# A minibinder against a Flavobacteriales cytochrome c domain-containing protein

Target sequence: MIRTILLLGAFVVLLSLDRAGEPWTAPPEADRMKDPMAGDPKAAVRGAKVFRSLCWTCHGVEGRGDGPNATVLKVKPADLGSGPVQQQTNGALYWKITHGRGEMASYEQVLSREDRWALAHYIRTLAHP

Starting binder, 63 residues: MTTAERWLAAVDRFAERAGDEEDARNLAKFNRRMARAKAGTKRGEFQFRYFQNISDWFARERQ

Modelled complex:
Amino acid sequence: MIRTILLLGAFVVLLSLDRAGEPWTAPPEADRMKDPMAGDPKAAVRGAKVFRSLCWTCHGVEGRGDGPNATVLKVKPADLGSGPVQQQTNGALYWKITHGRGEMASYEQVLSREDRWALAHYIRTLAHP
Amino acid sequence: MTTAERWLAAVDRFAERAGDEEDARNLAKFNRRMARAKAGTKRGEFQFRYFQNISDWFARERQ
Repeated sequence: MIRTILLLGAFVVLLSLDRAGEPWTAPPEADRMKDPMAGDPKAAVRGAKVFRSLCWTCHGVEGRGDGPNATVLKVKPADLGSGPVQQQTNGALYWKITHGRGEMASYEQVLSREDRWALAHYIRTLAHP
Repeated sequence: MTTAERWLAAVDRFAERAGDEEDARNLAKFNRRMARAKAGTKRGEFQFRYFQNISDWFARERQ
């Protein structure tokens, strides 16, 4: 009885983690990625150029999730300056840009590794209260 | 035509209409890469639709 209830409860929790609409969480190993641009003063400038080339169409020119494509997405693009985004590591941001999910494309085959890391640095400049 | 060929043709029409503007050149450049990498996939269909929307937006707002 008690063991059966605990198994059902654990099963429900695991099913809940697999459903659409869950927070997008990078795997823990992404947090341990070594940022090759750490301390590079040009990283955010490079990231800004990449962001303006592609990312702004959904995220908006200031990263607020209000780009011209936001109206045709099923899921509103993240506000990249928000606390939840800014609390993620650069490795987690890089991982998400690399792999994508749902309506956000994988950029692994479109952007260099350096460009994807540079985007993480640019995203830091978008922080707002 | 293949999905990639349709997408690349749409990018060519966009680049021609948008002219020599930096944002348009960059969008065309990256959408050619996206078409070659992702055409024929479910996520590529999303990305092609997003490009079409941005192309229409440029015609209304940036032309």

The site on this cytochrome c domain-containing protein comprised a helical stretch from Lys49 to Cys58, a patch from Pro68 to Leu73, and a loop from Gly100 to Leu111. The binder met it with its second and third helices. The structures and outcomes below are all predictions, with no affinity measurements behind them.

Each mutant was built on the running best, initially the starting binder, and its mutations were carried forward only where stated.

## The target's Leu73 patch and Ser106 loop

The first mutant changed arginine 49 to glutamate and tyrosine 50 to histidine in helix 3. Arg49 had grazed target Val72, while Tyr50 lay against Val72 and Leu73 and hydrogen-bonded to Asn69 and Glu103. The pair was predicted to hurt binding greatly. No reliable pose emerged, so lost packing is only a possible cause.

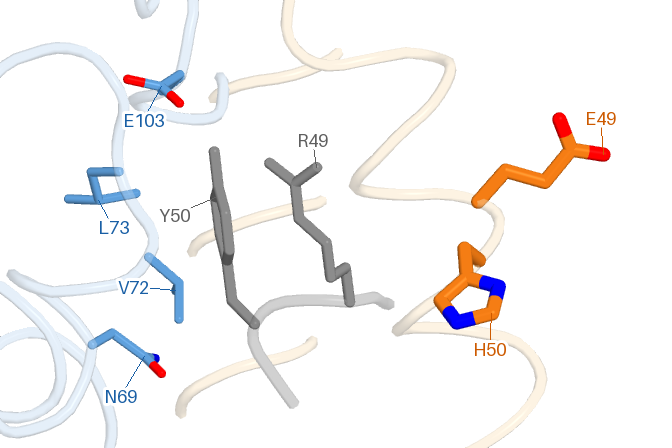
Tyrosine 50 to histidine and arginine 49 to glutamate overlaid on the earlier pose, with old side chains gray, new ones orange, and target Asn69, Val72, Leu73 and Glu103 blue. Each close-up shows one of several predicted models, with close polar atoms joined by dashes; only those that persist from model to model count as bonds in the text.

Arginine 33 to valine in helix 2 came with arginine 43 to histidine in helix 3. Both arginines had hydrogen-bonded to target backbone, the former at Val110, the latter at His99, Gly102 and Met104. Predicted affinity was far lower than that of the running best. The binder could not be placed confidently; perhaps the shorter side chains could not reach the loop.

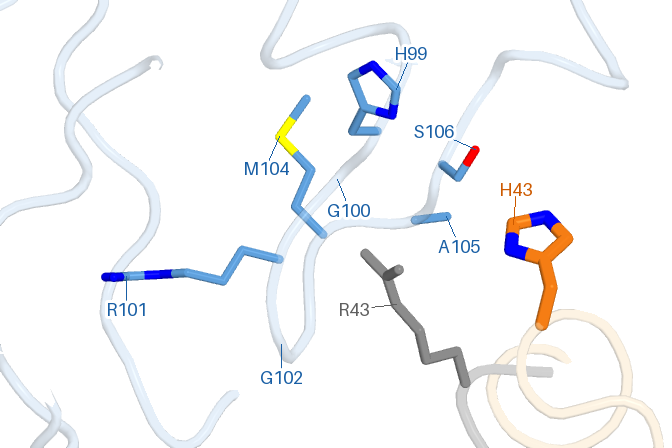
Arginine 43 to histidine overlaid on the earlier pose, near target His99, Gly102 and Met104.

Lysine 38 to methionine and phenylalanine 46 to proline replaced a helix 2 residue resting on target Ser106 and a helix 3 residue brushing Gly102. The model output was severely impaired binding. The pose was uncertain, though proline, lacking a backbone amide hydrogen, may have disrupted helix 3.

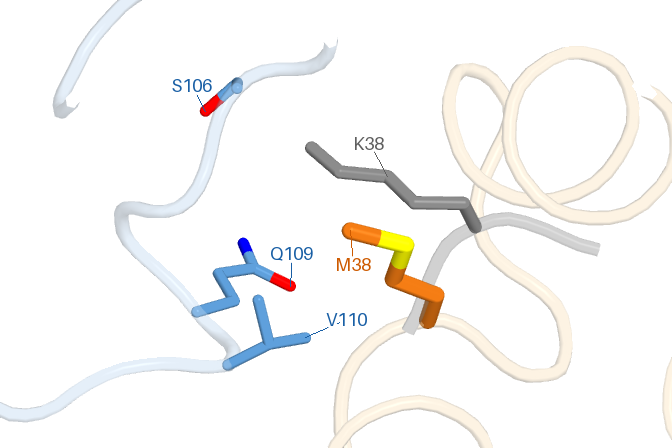
Lysine 38 to methionine, near target Ser106, Gln109 and Val110.

Consider lysine 38 to tyrosine, a lone change at that same contact with target Ser106. It was predicted to help binding greatly, and became the running best. Tyr38 kept the packing and added a hydrogen bond to the Ser106 backbone, although binder Arg43 lost contact with target Gly100. The rigid ring probably held this loop better than a flexible lysine.

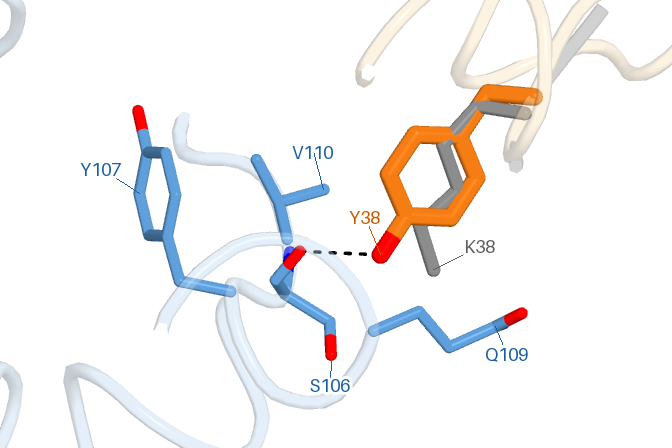
Lysine 38 to tyrosine, near target Ser106 and Tyr107.

## The target's Trp56 helix and Asn69 loop

Phenylalanine 30 to isoleucine in helix 2 accompanied asparagine 53 to isoleucine in helix 3. The ring had covered target Leu54 and Val110; the asparagine had touched Val72 and hydrogen-bonded to Asn69 and the Pro68 backbone. Computed affinity was much lower. Binder Ile30 kept its partners and added target Leu111, but Ile53 retained only Val72, making the lost hydrogen bonds a plausible cause.

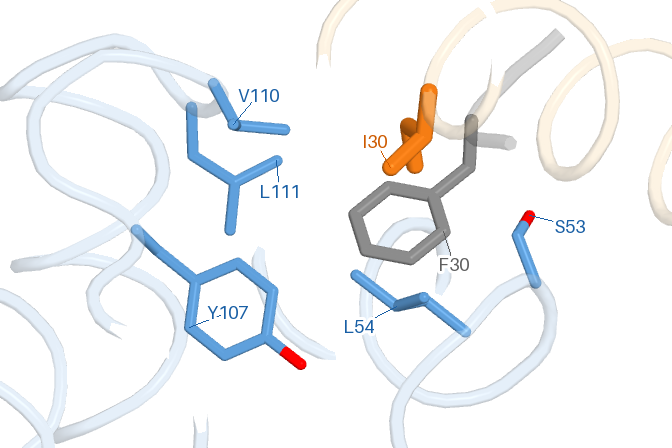
Phenylalanine 30 to isoleucine, near target Leu54, Val110 and Leu111.

Aspartate 23 to phenylalanine and arginine 33 to lysine altered helix 2, where Asp23 had formed a salt bridge with target Arg52 and Arg33 had bonded to the Val110 backbone. The model returned greatly impaired binding. Phe23 lay against target Ser53, Trp56 and Thr57, and Lys33 still touched Val110, but this packing apparently could not replace the polar links.

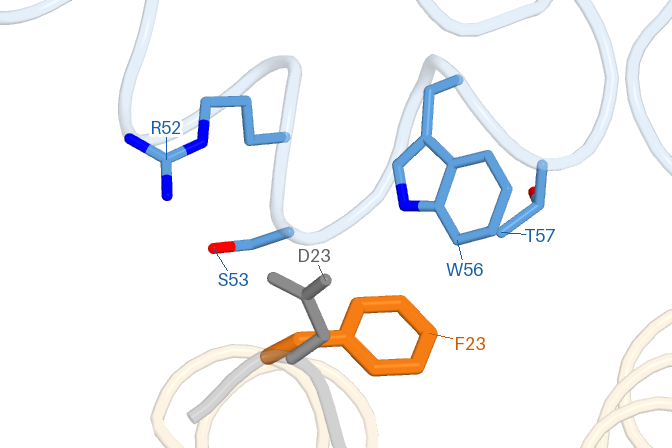
Aspartate 23 to phenylalanine, near target Arg52, Ser53 and Trp56.

Next came tyrosine 50 to alanine, asparagine 53 to phenylalanine and isoleucine 54 to alanine. Together the old residues had covered target Thr57, Pro68, Asn69, Val72, Leu73 and Glu103. The combination was predicted to hurt binding. Binder Phe53 met target Pro68 and Asn69, and binder Glu22 gained a salt bridge to Lys49, but the alanines made little contact, probably leaving helix 3 underpacked.

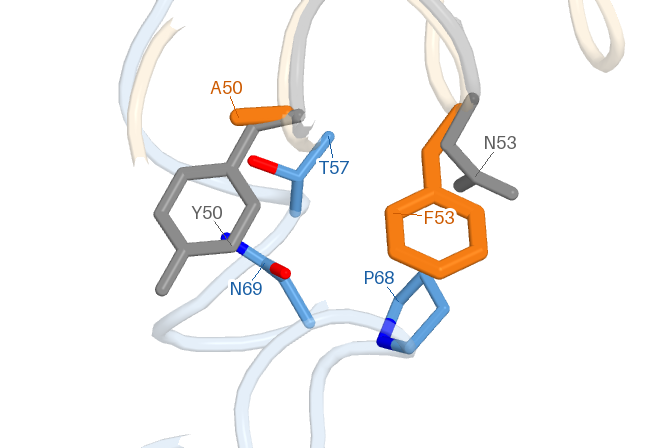
Tyrosine 50 to alanine and asparagine 53 to phenylalanine near target Thr57, Pro68 and Asn69, with the old binder overlaid on the new pose.

Tyrosine 50 to leucine was paired with phenylalanine 58 to valine. Tyr50 had engaged target Asn69, Val72, Leu73 and Glu103, while Phe58, further along helix 3, leaned on Trp56. Predicted affinity was far higher, and both mutations were carried forward. Leu50 kept the backbone hydrogen bond to target Asn69 and packed against Asn69 and Leu73; Val58 made no lasting contact. Leucine may have fitted this patch more comfortably, though neither mutation was tested alone.

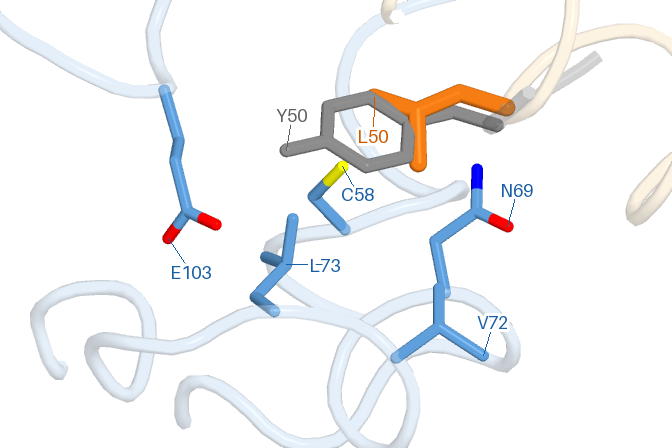
Tyrosine 50 to leucine, near target Asn69, Val72 and Leu73.

Take isoleucine 54 to leucine, where the binder had rested on target Thr57, Pro68 and Asn69. It was predicted to hurt binding. Leu54 traded Asn69 for target Trp56, suggesting that side-chain branching mattered even at equal size.

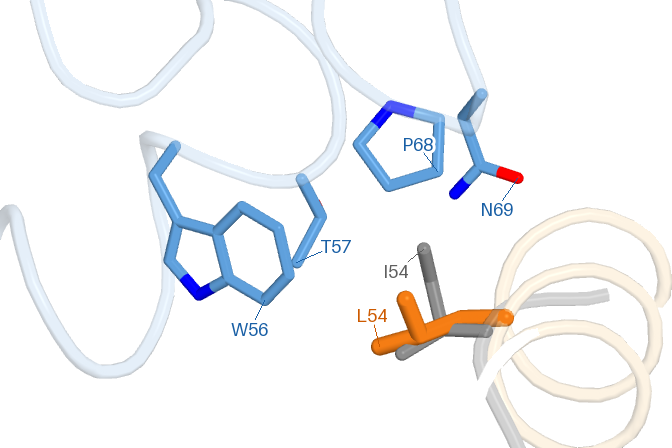
Isoleucine 54 to leucine, near target Trp56, Thr57, Pro68 and Asn69.

Aspartate 23 to isoleucine replaced the salt-bridge partner of target Arg52. Modelled affinity was far lower than that of the running best. Ile23 only skimmed target Arg52 and Trp56, although binder Asn26 gained a hydrogen bond to Ser53. A hydrophobic side chain seemingly suited this polar edge poorly.

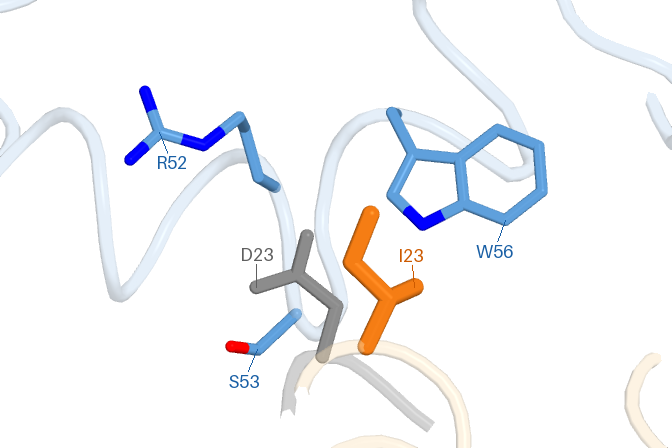
Aspartate 23 to isoleucine, near target Arg52, Ser53 and Trp56.

## Along the target's Glu103 to Leu111 stretch

Phenylalanine 46 to alanine removed a ring that by now lay against target Leu73 and Glu103. The model output was essentially unaltered binding, and the running best stood. Ala46 had no stable contact, so the ring's packing probably contributed little.

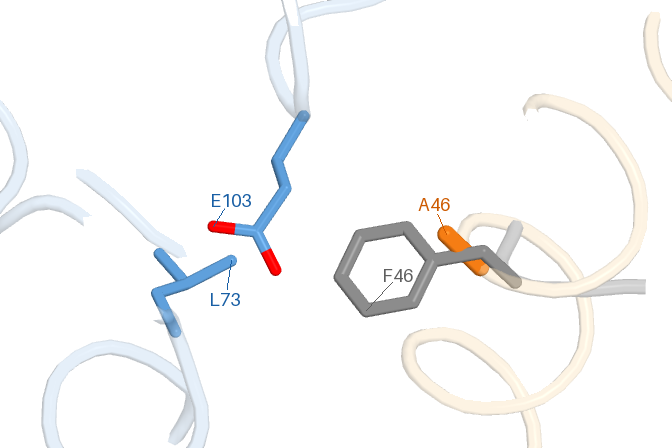
Phenylalanine 46 to alanine, near target Leu73 and Glu103.

Another mutant combined alanine 18 to phenylalanine, phenylalanine 30 to tyrosine and phenylalanine 46 to leucine. Ala18, in helix 1, had no steady partner; Phe30 touched target Val50, Ser53, Leu54, Val110 and Leu111, and Phe46 touched Leu73 and Glu103. The set was predicted to help binding, and became the running best. Phe18 stayed off the target, Tyr30 kept every partner but Val50, and Leu46 matched its predecessor, so the contacts did not explain the gain.

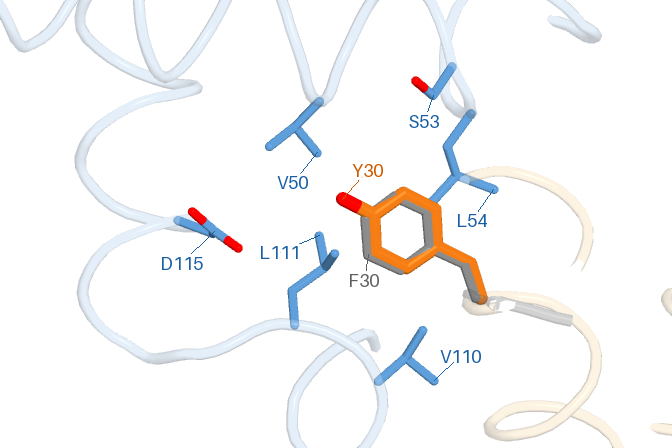
Phenylalanine 30 to tyrosine, near target Leu54, Val110, Leu111 and Asp115.

Alanine 37 to threonine in helix 2 joined glutamine 47 to asparagine in helix 3. Ala37 had touched target Gln109, while Gln47 met Ala105 and hydrogen-bonded to the Glu103 backbone. Predicted affinity was about the same. Thr37 kept its contact, and Asn47 lost the bond, a loss perhaps offset by a new one from binder Asn53 to the target's Pro68 backbone.

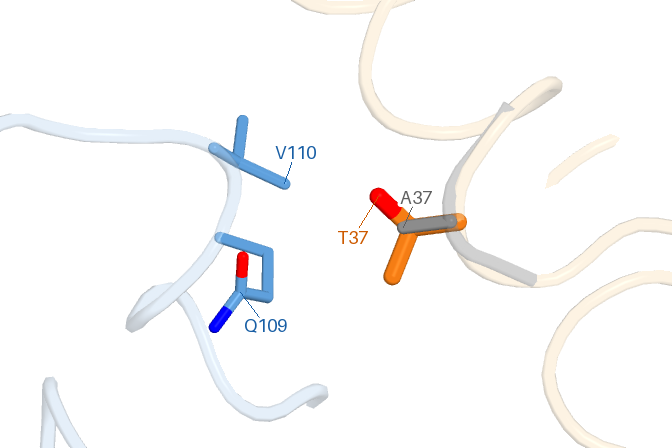
Alanine 37 to threonine, near target Gln109 and Val110.

Leucine 27 to arginine and tyrosine 38 to phenylalanine changed helix 2, where Leu27 had covered target Ser53 and Leu54 and Tyr38 had bonded to Ser106. The model indicated impaired binding. Arg27 hydrogen-bonded to the target backbone at Arg52 and Ser53 but left Leu54; Phe38 touched Ala105 and Ser106 without a hydrogen bond. Either loss could have been responsible.

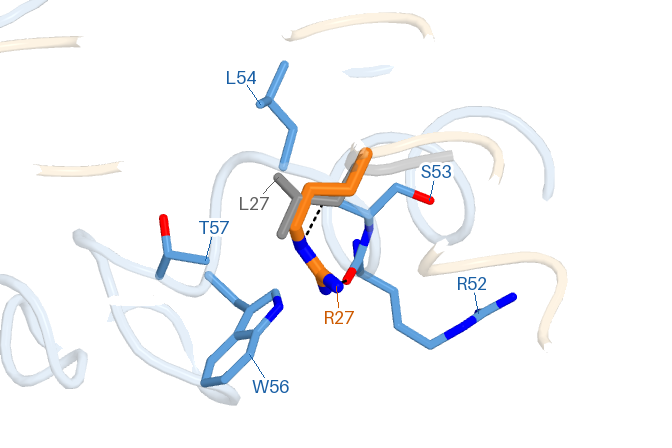
Leucine 27 to arginine, near target Arg52, Ser53 and Leu54.

## The target's Lys49 to Ser53 edge and Asn69

Consider asparagine 26 to serine, at a helix 2 position that had only brushed target Lys49 and Ser53. It was predicted to hurt binding. Ser26 still grazed Ser53, but binder Asp23 lost a hydrogen bond it had acquired to that residue, suggesting an indirect effect.

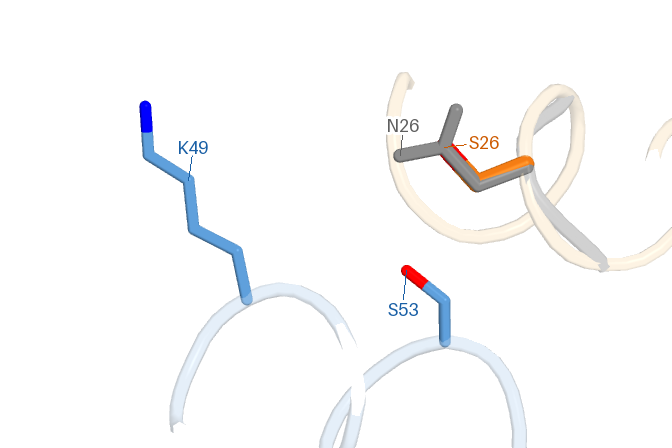
Asparagine 26 to serine, near target Lys49 and Ser53.

Glutamate 22 to aspartate, leucine 50 to alanine and asparagine 53 to serine shortened side chains on both contact helices. Glu22 had paired with target Lys49, while the others engaged Asn69 and Val72, the leucine also reaching Leu73. Computed affinity was far lower. All three replacements made faint or no steady contact, probably for lack of reach.

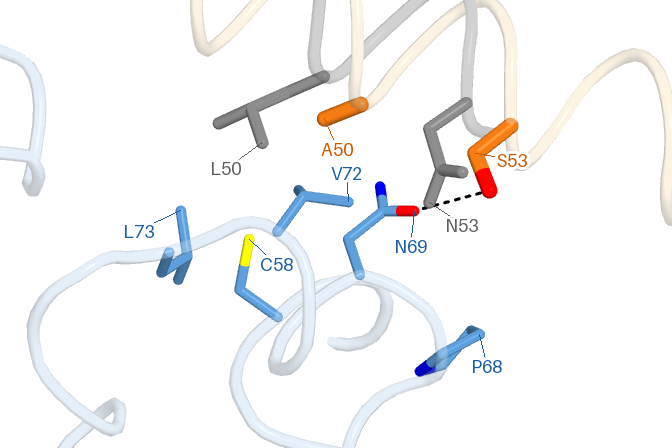
Leucine 50 to alanine and asparagine 53 to serine, near target Asn69, Val72 and Leu73.

Asparagine 26 to aspartate, leucine 27 to methionine and leucine 50 to arginine came together. Asn26 had skimmed target Lys49 and Ser53, Leu27 had covered Ser53 and Leu54, and Leu50 had met Asn69, Val72 and Leu73. The model output was severely impaired binding. Asp26 and Arg50 formed salt bridges with target Lys49 and Glu103 respectively, but Met27 swapped Leu54 for Trp56, and binder Asp23 lost its bond to Ser53. The new charge pairs may not have repaid those losses and the cost of shedding water.

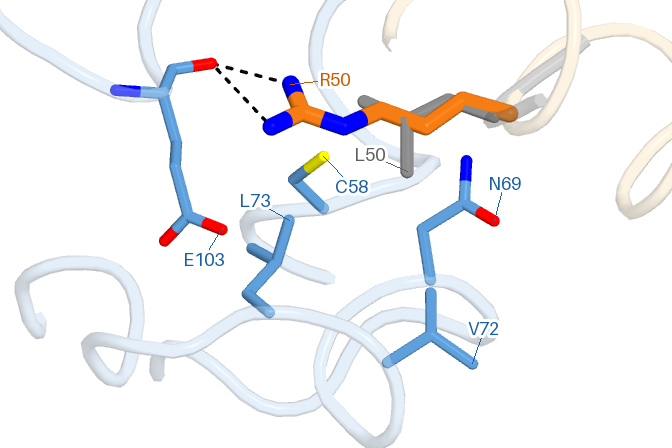
Leucine 50 to arginine, near target Asn69, Leu73 and Glu103.

Take aspartate 23 to asparagine, which neutralized a residue that had formed a salt bridge with target Arg52 and a hydrogen bond with Ser53. It was predicted to leave binding about unchanged. Asn23 lost the bridge but kept the hydrogen bond and the packing against Arg52, suggesting that polarity and shape mattered more than charge.

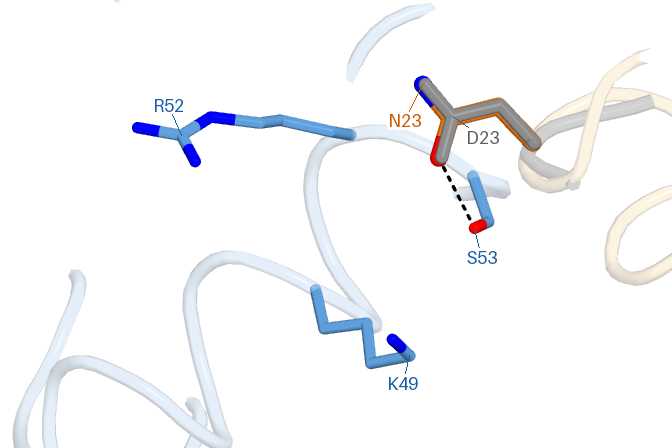
Aspartate 23 to asparagine, near target Lys49, Arg52 and Ser53.

## The whole interface

The best design overall: MTTAERWLAAVDRFAERFGDEEDARNLAKYNRRMARAYAGTKRGELQFRLFQNISDWVARERQ

It carried alanine 18 to phenylalanine, phenylalanine 30 to tyrosine, lysine 38 to tyrosine, phenylalanine 46 to leucine, tyrosine 50 to leucine and phenylalanine 58 to valine. Its predicted binding was far better than the starting binder's, with a confidently modelled interface.

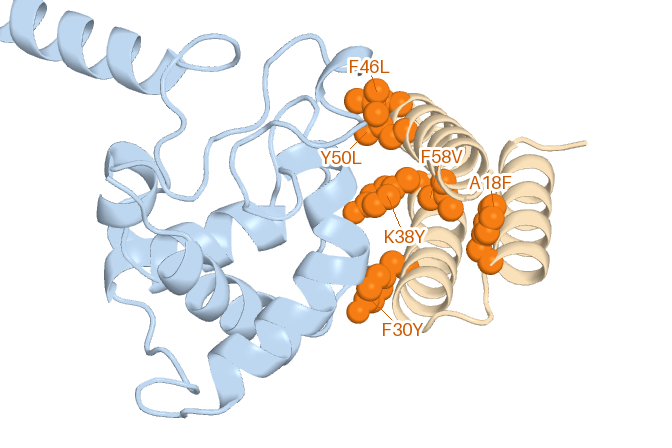
The final complex, with the target pale blue, the binder pale orange and side chains that differ from the start as orange spheres.

On binder helix 2, the predictions favored tyrosine at 38 against the target's Ser106 backbone, the only gain traced to a single mutation. They also favored aspartate or asparagine at 23 beside target Arg52 and Ser53, and asparagine over serine at 26. Less directly, combined mutants supported leucine at 27 and an aromatic ring at 30 over target Leu54, and arginine at 33 reaching Val110.

On helix 3, they favored isoleucine over leucine at 54 and, with evidence only from combinations, leucine at 50 and asparagine at 53 around target Asn69, plus arginine at 43. Binder positions 37, 46 and 47 tolerated some change. The predictions argued against hydrophobic residues at 23 and, more tentatively, against proline within helix 3, small side chains at 50, 53 and 54, and trading established packing for extra salt bridges.